# Substitutions in a nanobody against a phage tail assembly chaperone-like protein

The target was a bacterial phage tail assembly chaperone-like domain-containing protein.

Target sequence: MPCDPPAPQLTWDDIRARRDALLRSSDWTQLNDVPMDPALRSAWAQYRQALRDIPQVFSDPADVVWPEPPVSVTSG

Starting nanobody, numbered sequentially along the chain: QVQLQESGGGLVQAGGSLRLSCVASGRISSSDEMVWFRQAPGKERKFVAAIYDKFTGYAESVKGRFTISRDNAKNTVHLQMNSLKPEDTAVYYCHSFDFRTGAEYWGKGTQVTVSS

Predicted complex (target, then binder):
């Protein structure tokens, strides 16, 4: 088992908790009874797949780059 | 911490209208997802409508009758409910999610009752 580092380092548990919250909050985009443009629904599905792939794509939690949800997200 | 407070529920006759409001005590922005859910007695909580950035989504059962909108200046989200039916009777919950931080908040709910 990997040893959890002391704070403030990110752990894979931290990454998974955030990924899971992002997946839960986008679940509605995948419901059969929520009409949506097919291209937009596919974009949400791709976003969700990128989230699920994070532990496979990145070897270090500190290097994780979070995908952006679809629709325009304005940098503040 | 953000706290959410719903209002505008009540008793209304079928065919009538109600406007629900959800006021956040903390700052919310267009990058926050705001969702209305509803739960009828003995049923599971179900998605009603969402607003995120410029995008809106609606459950098929309410599309064309309900409209979600956001007033960021007042930290408020509205659900305009028209052509109400008895099957719309439920407690309506406001939910907030920030995709950048993972922060999630729920309101206490407001009762909507539609009589025939």
């Amino acid at each position: 088992m990997p040893c959890d580092p002391p704070a403030p380092q990110l752990t894979w548990d931290d990454i998974r908790a955030r990924r899971d919250a992002l997946l839960r909050s986008s679940d509605w985009t995948q419901l059969n009874d929520v009409p949506m443009d097919p291209a937009l629904r596919s974009a949400w599905a791709q976003y969700r797949q990128a989230l699920r792939d994070i532990p496979q794509v990145f070897s270090d939690p500190a290097d994780v780059v979070w995908p952006e949800p679809p629709v325009s997200v304005t940098s503040g | 911490q953000v706290q959410l407070q719903e209002s505008g529920g009540g008793l209304v006759q079928a065919g009538g209208s109600l406007r629900l409001s959800c006021v956040a005590s903390g700052r919310i922005s267009s990058s926050d997802e705001m969702v209305w859910f509803r739960q009828a007695p003995g049923k599971e909580r179900k998605f009603v409508a969402a607003i995120y950035d410029k995008f809106t989504g609606y459950a098929e059962s309410v599309k064309g009758r309900f409209t979600i909108s956001r007033d960021n200046a007042k930290n408020t989200v509205h659900l305009q409910m028209n052509s109400l039916k008895p099957e719309d009777t439920a407690v309506y919950y406001c939910h907030s999610f920030d995709f950048r931080t993972g922060a999630e908040y729920w309101g206490k709910g407001t009762q909507v009752t539609v009589s025939s």

All structures and binding effects described here were computed by a model, and none was measured experimentally.

## Phe99→Ser

Phe99→Ser was predicted to loosen the binder's hold relative to the starting design, the initial running best. In the binder's CDR3, Phe99 had packed against the target's helical Leu22, Ser25 and Trp44 and its loop residue Pro69. The variant had no reliable pose, but a small, polar serine probably could not cover this largely hydrophobic patch.

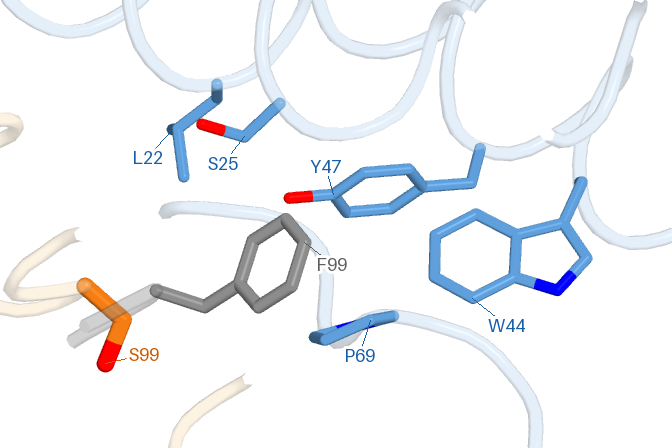
Phe99→Ser, overlaid on the earlier pose near target Leu22, Trp44 and Pro69, with the old side chain gray, the new one orange and target residues blue. Only one of the repeated predictions is pictured each time, with dashes for its possible hydrogen bonds; the text goes by what most predictions agree on, which may be fewer bonds.

## Glu33→Val/Ala59→Ile/Phe99→Thr

The computed verdict on Glu33→Val/Ala59→Ile/Phe99→Thr was that it destabilized binding. The binder's Glu33, in CDR1, had hydrogen-bonded to target Trp28, while Ala59, in CDR2, had grazed target Asp33 and Val34. Valine's side chain cannot form that bond, and threonine lacks the ring of Phe99. Either loss could have mattered, but no dependable pose emerged to help separate the substitutions.

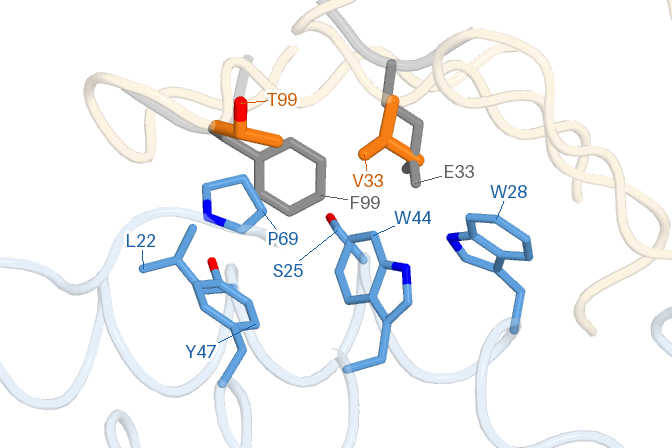
Phe99→Thr and Glu33→Val with target Leu22, Trp28, Trp44 and Pro69.

## Glu33→Gln/Gly102→Leu

Glu33→Gln/Gly102→Leu improved predicted binding and became the running best. The binder's Gln33 kept the hydrogen bond to target Trp28, packed against that residue and added a hydrogen bond to the backbone of target Ser25. An amide can donate as well as accept hydrogen bonds, which plausibly suited this spot.

In CDR3, Gly102 had only brushed target Ala21, whereas Leu102 lay against Arg18 and Leu22 on the same helix. The binder's Phe99 also gained target Ser26, while its Arg100 lost a backbone hydrogen bond to Arg18. Neither substitution could be credited alone.

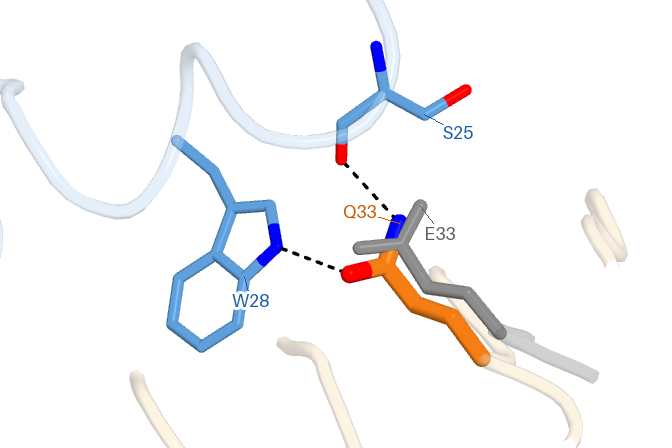
Glu33→Gln beside target Ser25 and Trp28.

## Gly57→Phe

The modelled effect of Gly57→Phe was better target engagement, and it was carried forward. The CDR2 glycine had scarcely reached target Trp28 and Val34. Phenylalanine packed against target Trp28, Met36 and Leu40, taking over the Leu40 contact from the binder's Phe55. The ring apparently filled a hydrophobic space that glycine had left open.

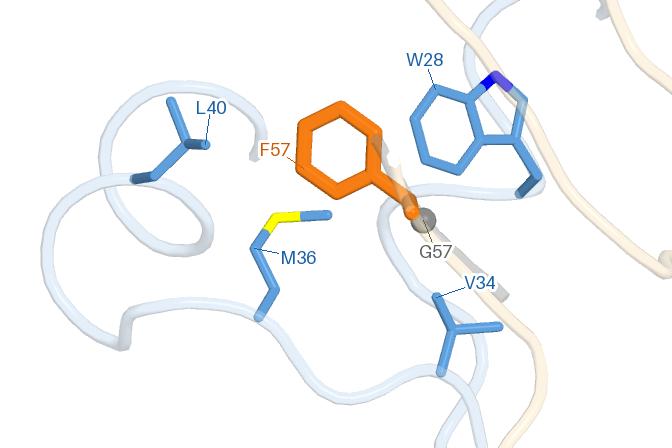
Gly57→Phe among target Trp28, Val34, Met36 and Leu40.

## Tyr58→Phe/Phe99→Ile

Tyr58→Phe/Phe99→Ile rendered the binder far less potent in prediction than the running best. The binder's Tyr58, in CDR2, had only skimmed the target loop from Asp33 to Pro35, so the extensively packed position 99 was the likelier cause. Isoleucine is hydrophobic, but its branched shape may be a poor replacement for a flat ring. The variant's pose was too uncertain to confirm this.

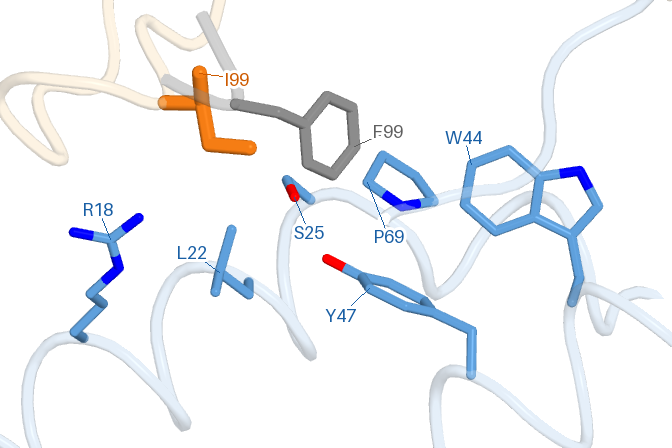
Phe99→Ile with target Leu22, Ser25, Trp44, Tyr47 and Pro69.

## Phe97→Trp

When Phe97→Trp was made, expected binding was much poorer. The binder's Phe97, in CDR3, had rested on Ala21, Leu22 and Ser25 of a target helix. No trustworthy pose was found with tryptophan, whose larger ring system may not have fitted there.

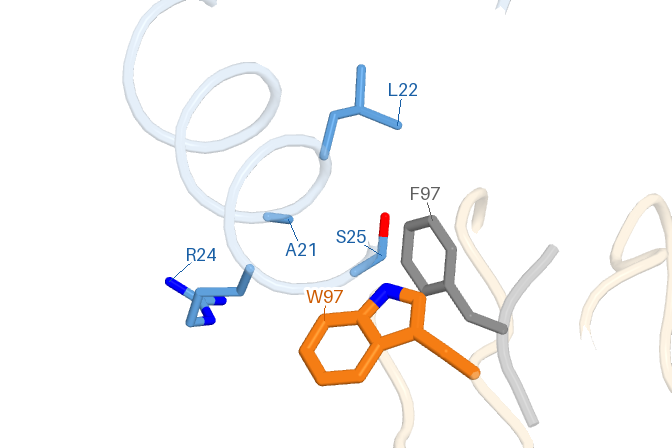
Phe97→Trp near target Ala21, Leu22, Arg24 and Ser25.

## Ala50→Phe/Asp53→Tyr

Ala50→Phe/Asp53→Tyr left the predicted hold on the target far looser. In the binder's CDR2, Ala50 had packed against target Trp28 and Asp53 against target Val73. Alanine already reached the tryptophan, so a ring might have crowded it. With both positions enlarged and the pose unresolved, this remained an inference.

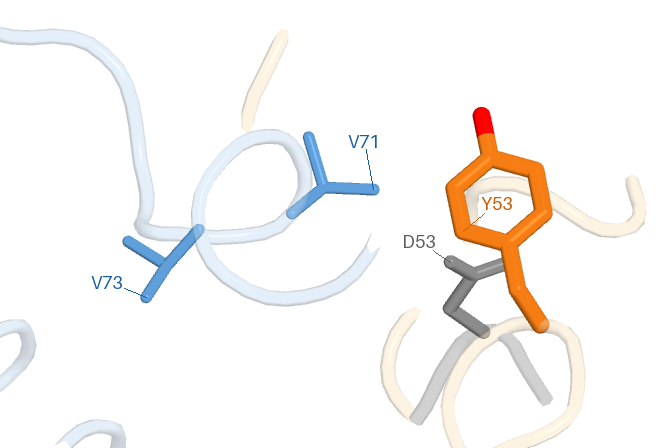
Asp53→Tyr near target Val71 and Val73.

## Val35→Tyr

Val35→Tyr was computed to be strongly destabilizing for binding. The binder's Val35, in CDR1, had made only marginal contact with target Trp28, and the variant could not be placed with confidence. Tyrosine may have crowded Trp28 or neighboring binder residues, since a light contact need not mean spare room.

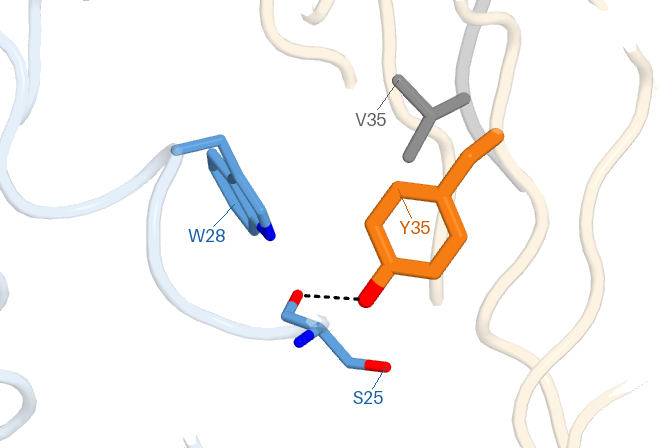
Val35→Tyr near target Ser25 and Trp28.

## Tyr58→Phe/Phe97→Arg

Tyr58→Phe/Phe97→Arg sharply worsened predicted binding. The first substitution removed only a hydroxyl from a peripheral binder residue. The second put a flexible, charged chain where a ring had covered target Ala21, Leu22 and Ser25. That mismatch seemed the likelier cause, although no reliable pose supported it.

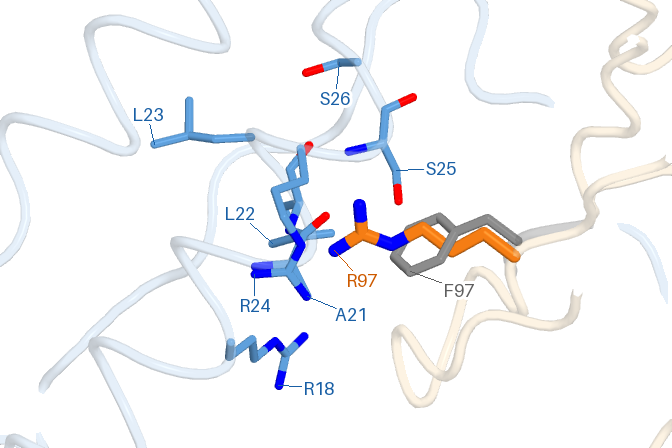
Phe97→Arg, overlaid on the earlier pose near target Arg18, Ala21, Leu22, Arg24 and Ser25.

## Ala50→Met/Asp53→Trp

With Ala50→Met/Asp53→Trp, modelled engagement fell far below that of the running best. Larger side chains again replaced the binder residues touching target Trp28 and Val73, and again the pose was uncertain. Even with flexible methionine at 50 the pair was not tolerated, suggesting limited room at one or both positions.

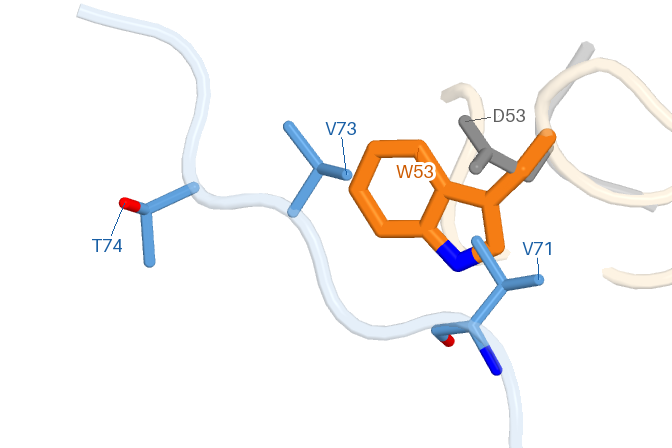
Asp53→Trp near target Val71, Val73 and Thr74.

## Tyr52→Ile/Ala59→Val/Asp98→Ser

Tyr52→Ile/Ala59→Val/Asp98→Ser made the binder more potent in prediction and became the running best. In CDR2, Tyr52 had packed against target Trp44 and Val71, whereas Ile52 kept Val71 and exchanged Trp44 for Trp28. The binder's Val59 rested on target Asp33, where alanine had only grazed the loop. CDR3 position 98 had no lasting target contact before or after. Closer nonpolar packing may have helped, but the individual contributions were unknown.

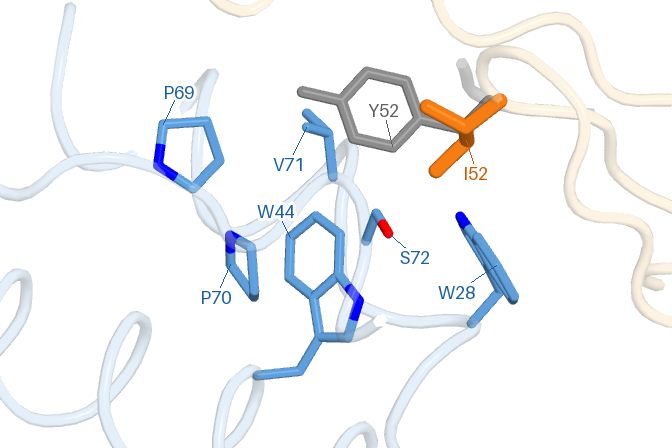
Tyr52→Ile among target Trp28, Trp44 and Val71.

## Val59→Ala/Phe97→Leu/Arg100→Asp

Once Val59→Ala/Phe97→Leu/Arg100→Asp was introduced, binding was expected to be much poorer. The binder's Ala59 gave up the packing on target Asp33, and Leu97 kept target Leu22 and Ser25 but lost Ala21. The binder's Phe99 lost target Ser25 and Ser26, although Ile52 gained Trp44. Position 100 held no steady contact either way, so contacts did not reveal what its charge reversal contributed.

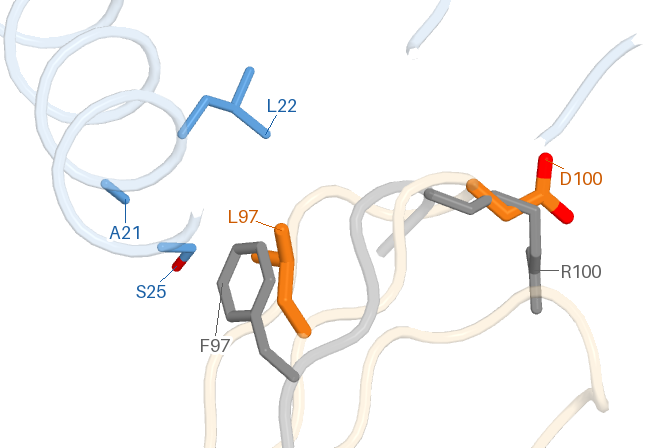
Phe97→Leu and Arg100→Asp with target Ala21, Leu22 and Ser25.

## Phe99→Leu

Phe99→Leu greatly loosened the binder's predicted hold. In the running best, the ring had touched target Leu22, Ser25, Ser26, Trp44, Tyr47 and Pro69, while leucine retained only Pro69. Together with the serine, threonine and isoleucine variants, this suggested that the site needed a broad aromatic face as well as hydrophobicity.

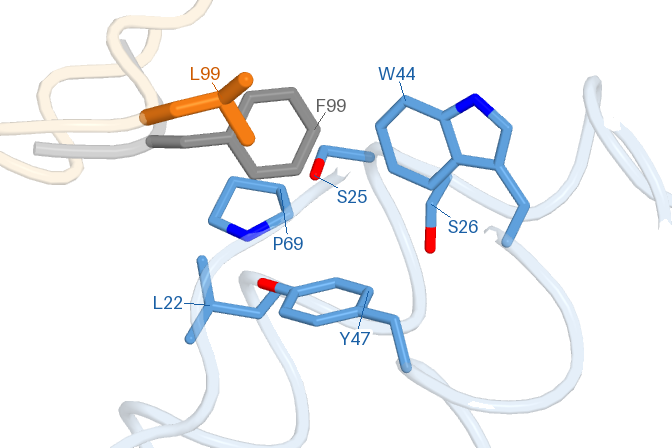
Phe99→Leu among target Leu22, Ser25, Ser26, Trp44, Tyr47 and Pro69.

## Phe55→Met

The computed verdict on Phe55→Met was roughly neutral for binding, and it was not adopted. In CDR2, Phe55 had packed against target Ser72. Methionine touched the adjacent Val71 instead, while the binder's Ile52 lost target Trp28. This target loop seemed to accept either nonpolar side chain.

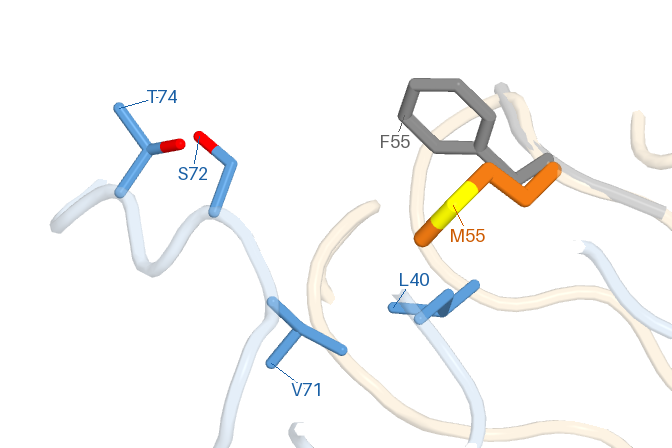
Phe55→Met near target Leu40, Val71, Ser72 and Thr74.

## Ile52→Thr/Val59→Ala/Leu102→Gly

Ile52→Thr/Val59→Ala/Leu102→Gly worsened predicted binding. The binder's Thr52 left target Trp28 and Val71, hydrogen-bonding to the backbone of Ser72 and packing on Ser72 and Val73. Ala59 only brushed target Asp33 and Val34, and Gly102 lost target Arg18 and Leu22. The binder's Arg100 regained its backbone hydrogen bond to Arg18, but the added bonds apparently did not offset the combined loss of packing.

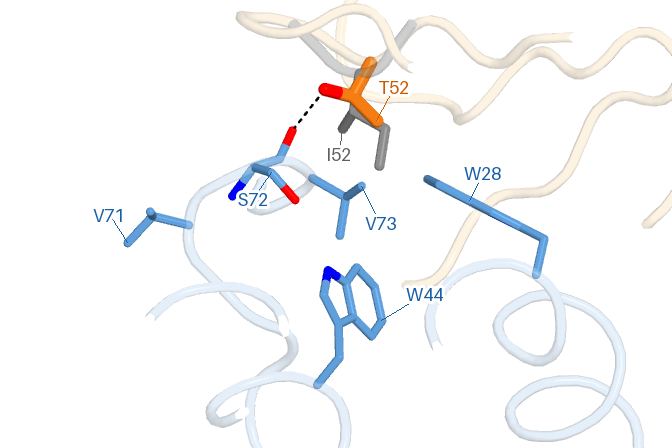
Ile52→Thr with target Trp28, Val71, Ser72 and Val73.

## Phe97→Leu

On its own, Phe97→Leu reduced modelled engagement relative to the running best. Leucine again lost target Ala21, and the binder's Phe99 again lost target Ser25 and Ser26 as Ile52 gained Trp44. Phe97 therefore seemed both to cover the helix and to help seat Phe99. The drop was smaller than when Val59→Ala/Arg100→Asp accompanied it, implying a further cost from that pair.

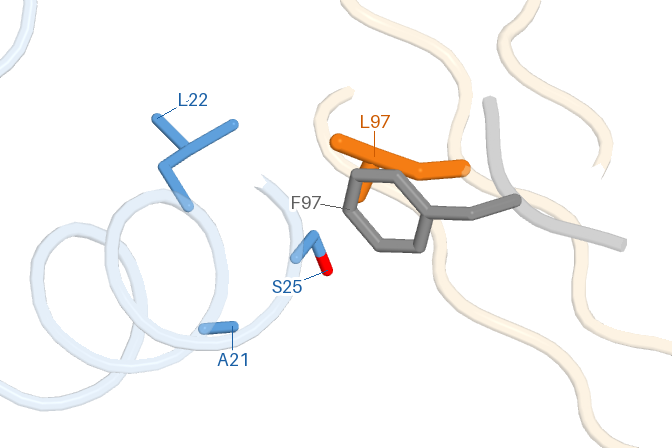
Phe97→Leu against target Ala21, Leu22 and Ser25.

## Tyr58→Phe/Leu102→Asp

Tyr58→Phe/Leu102→Asp left the binder about equally potent in prediction and was not kept. The binder's Phe58 skimmed the same target loop as tyrosine, which pointed to positions 99 and 97 as the trouble in the earlier pairings. Asp102 lost target Leu22 but stayed against Arg18, and the binder's Arg100 recovered its backbone hydrogen bond to that arginine. This bond, or the acid's proximity to a positive charge, may have compensated.

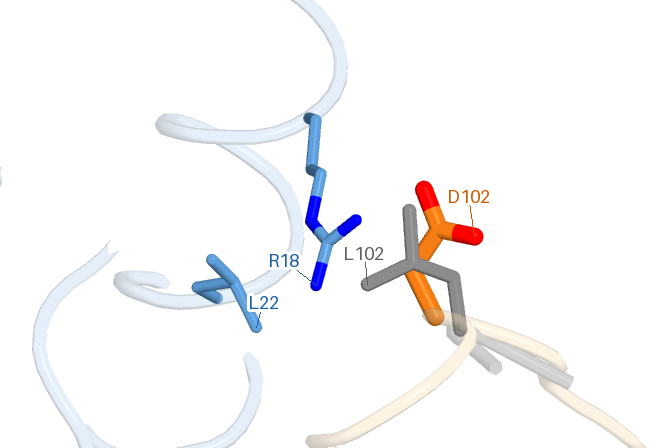
Leu102→Asp beside target Arg18 and Leu22.

## The resulting design

The best design overall carried Glu33→Gln/Tyr52→Ile/Gly57→Phe/Ala59→Val/Asp98→Ser/Gly102→Leu. It was predicted to bind far better than the starting nanobody, with a confidently modelled interface.

Final sequence: QVQLQESGGGLVQAGGSLRLSCVASGRISSSDQMVWFRQAPGKERKFVAAIIDKFTFYVESVKGRFTISRDNAKNTVHLQMNSLKPEDTAVYYCHSFSFRTLAEYWGKGTQVTVSS

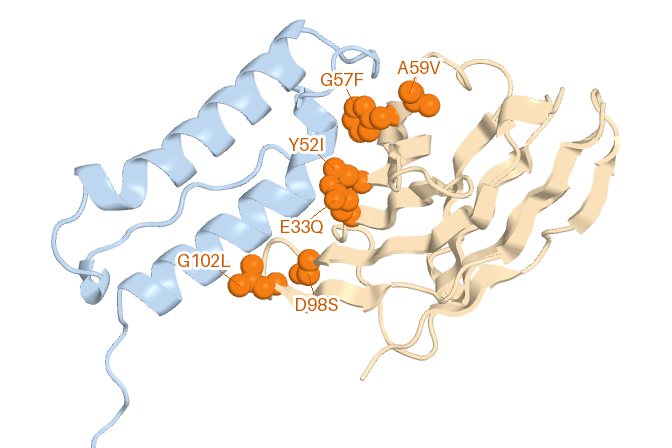
The whole final complex, with the target pale blue, the binder pale orange and side chains that differ from the start as orange spheres.

## What this target wants from a binder

The predictions favored phenylalanine at binder positions 97 and 99, covering the target helix around Leu22 and Ser25, with Phe99 reaching Trp44, Tyr47 and Pro69. Around target Trp28, they favored a ring at binder position 57 that also reached Met36 and Leu40. The best design surrounded that tryptophan further with a hydrogen-bonding Gln33, a small Ala50, an aliphatic Ile52 and the framework's Phe47. Binder Val59 and Glu60 met the target loop at Asp33, Glu60 through a backbone hydrogen bond.

Binder positions 55, 58 and 102 looked more forgiving, accepting methionine, phenylalanine and aspartate respectively, the last two tested together. The predictions disfavored every tested replacement of Phe97 or Phe99, tyrosine at 35, enlarging 50 and 53 together, and trimming 52, 59 and 102 together.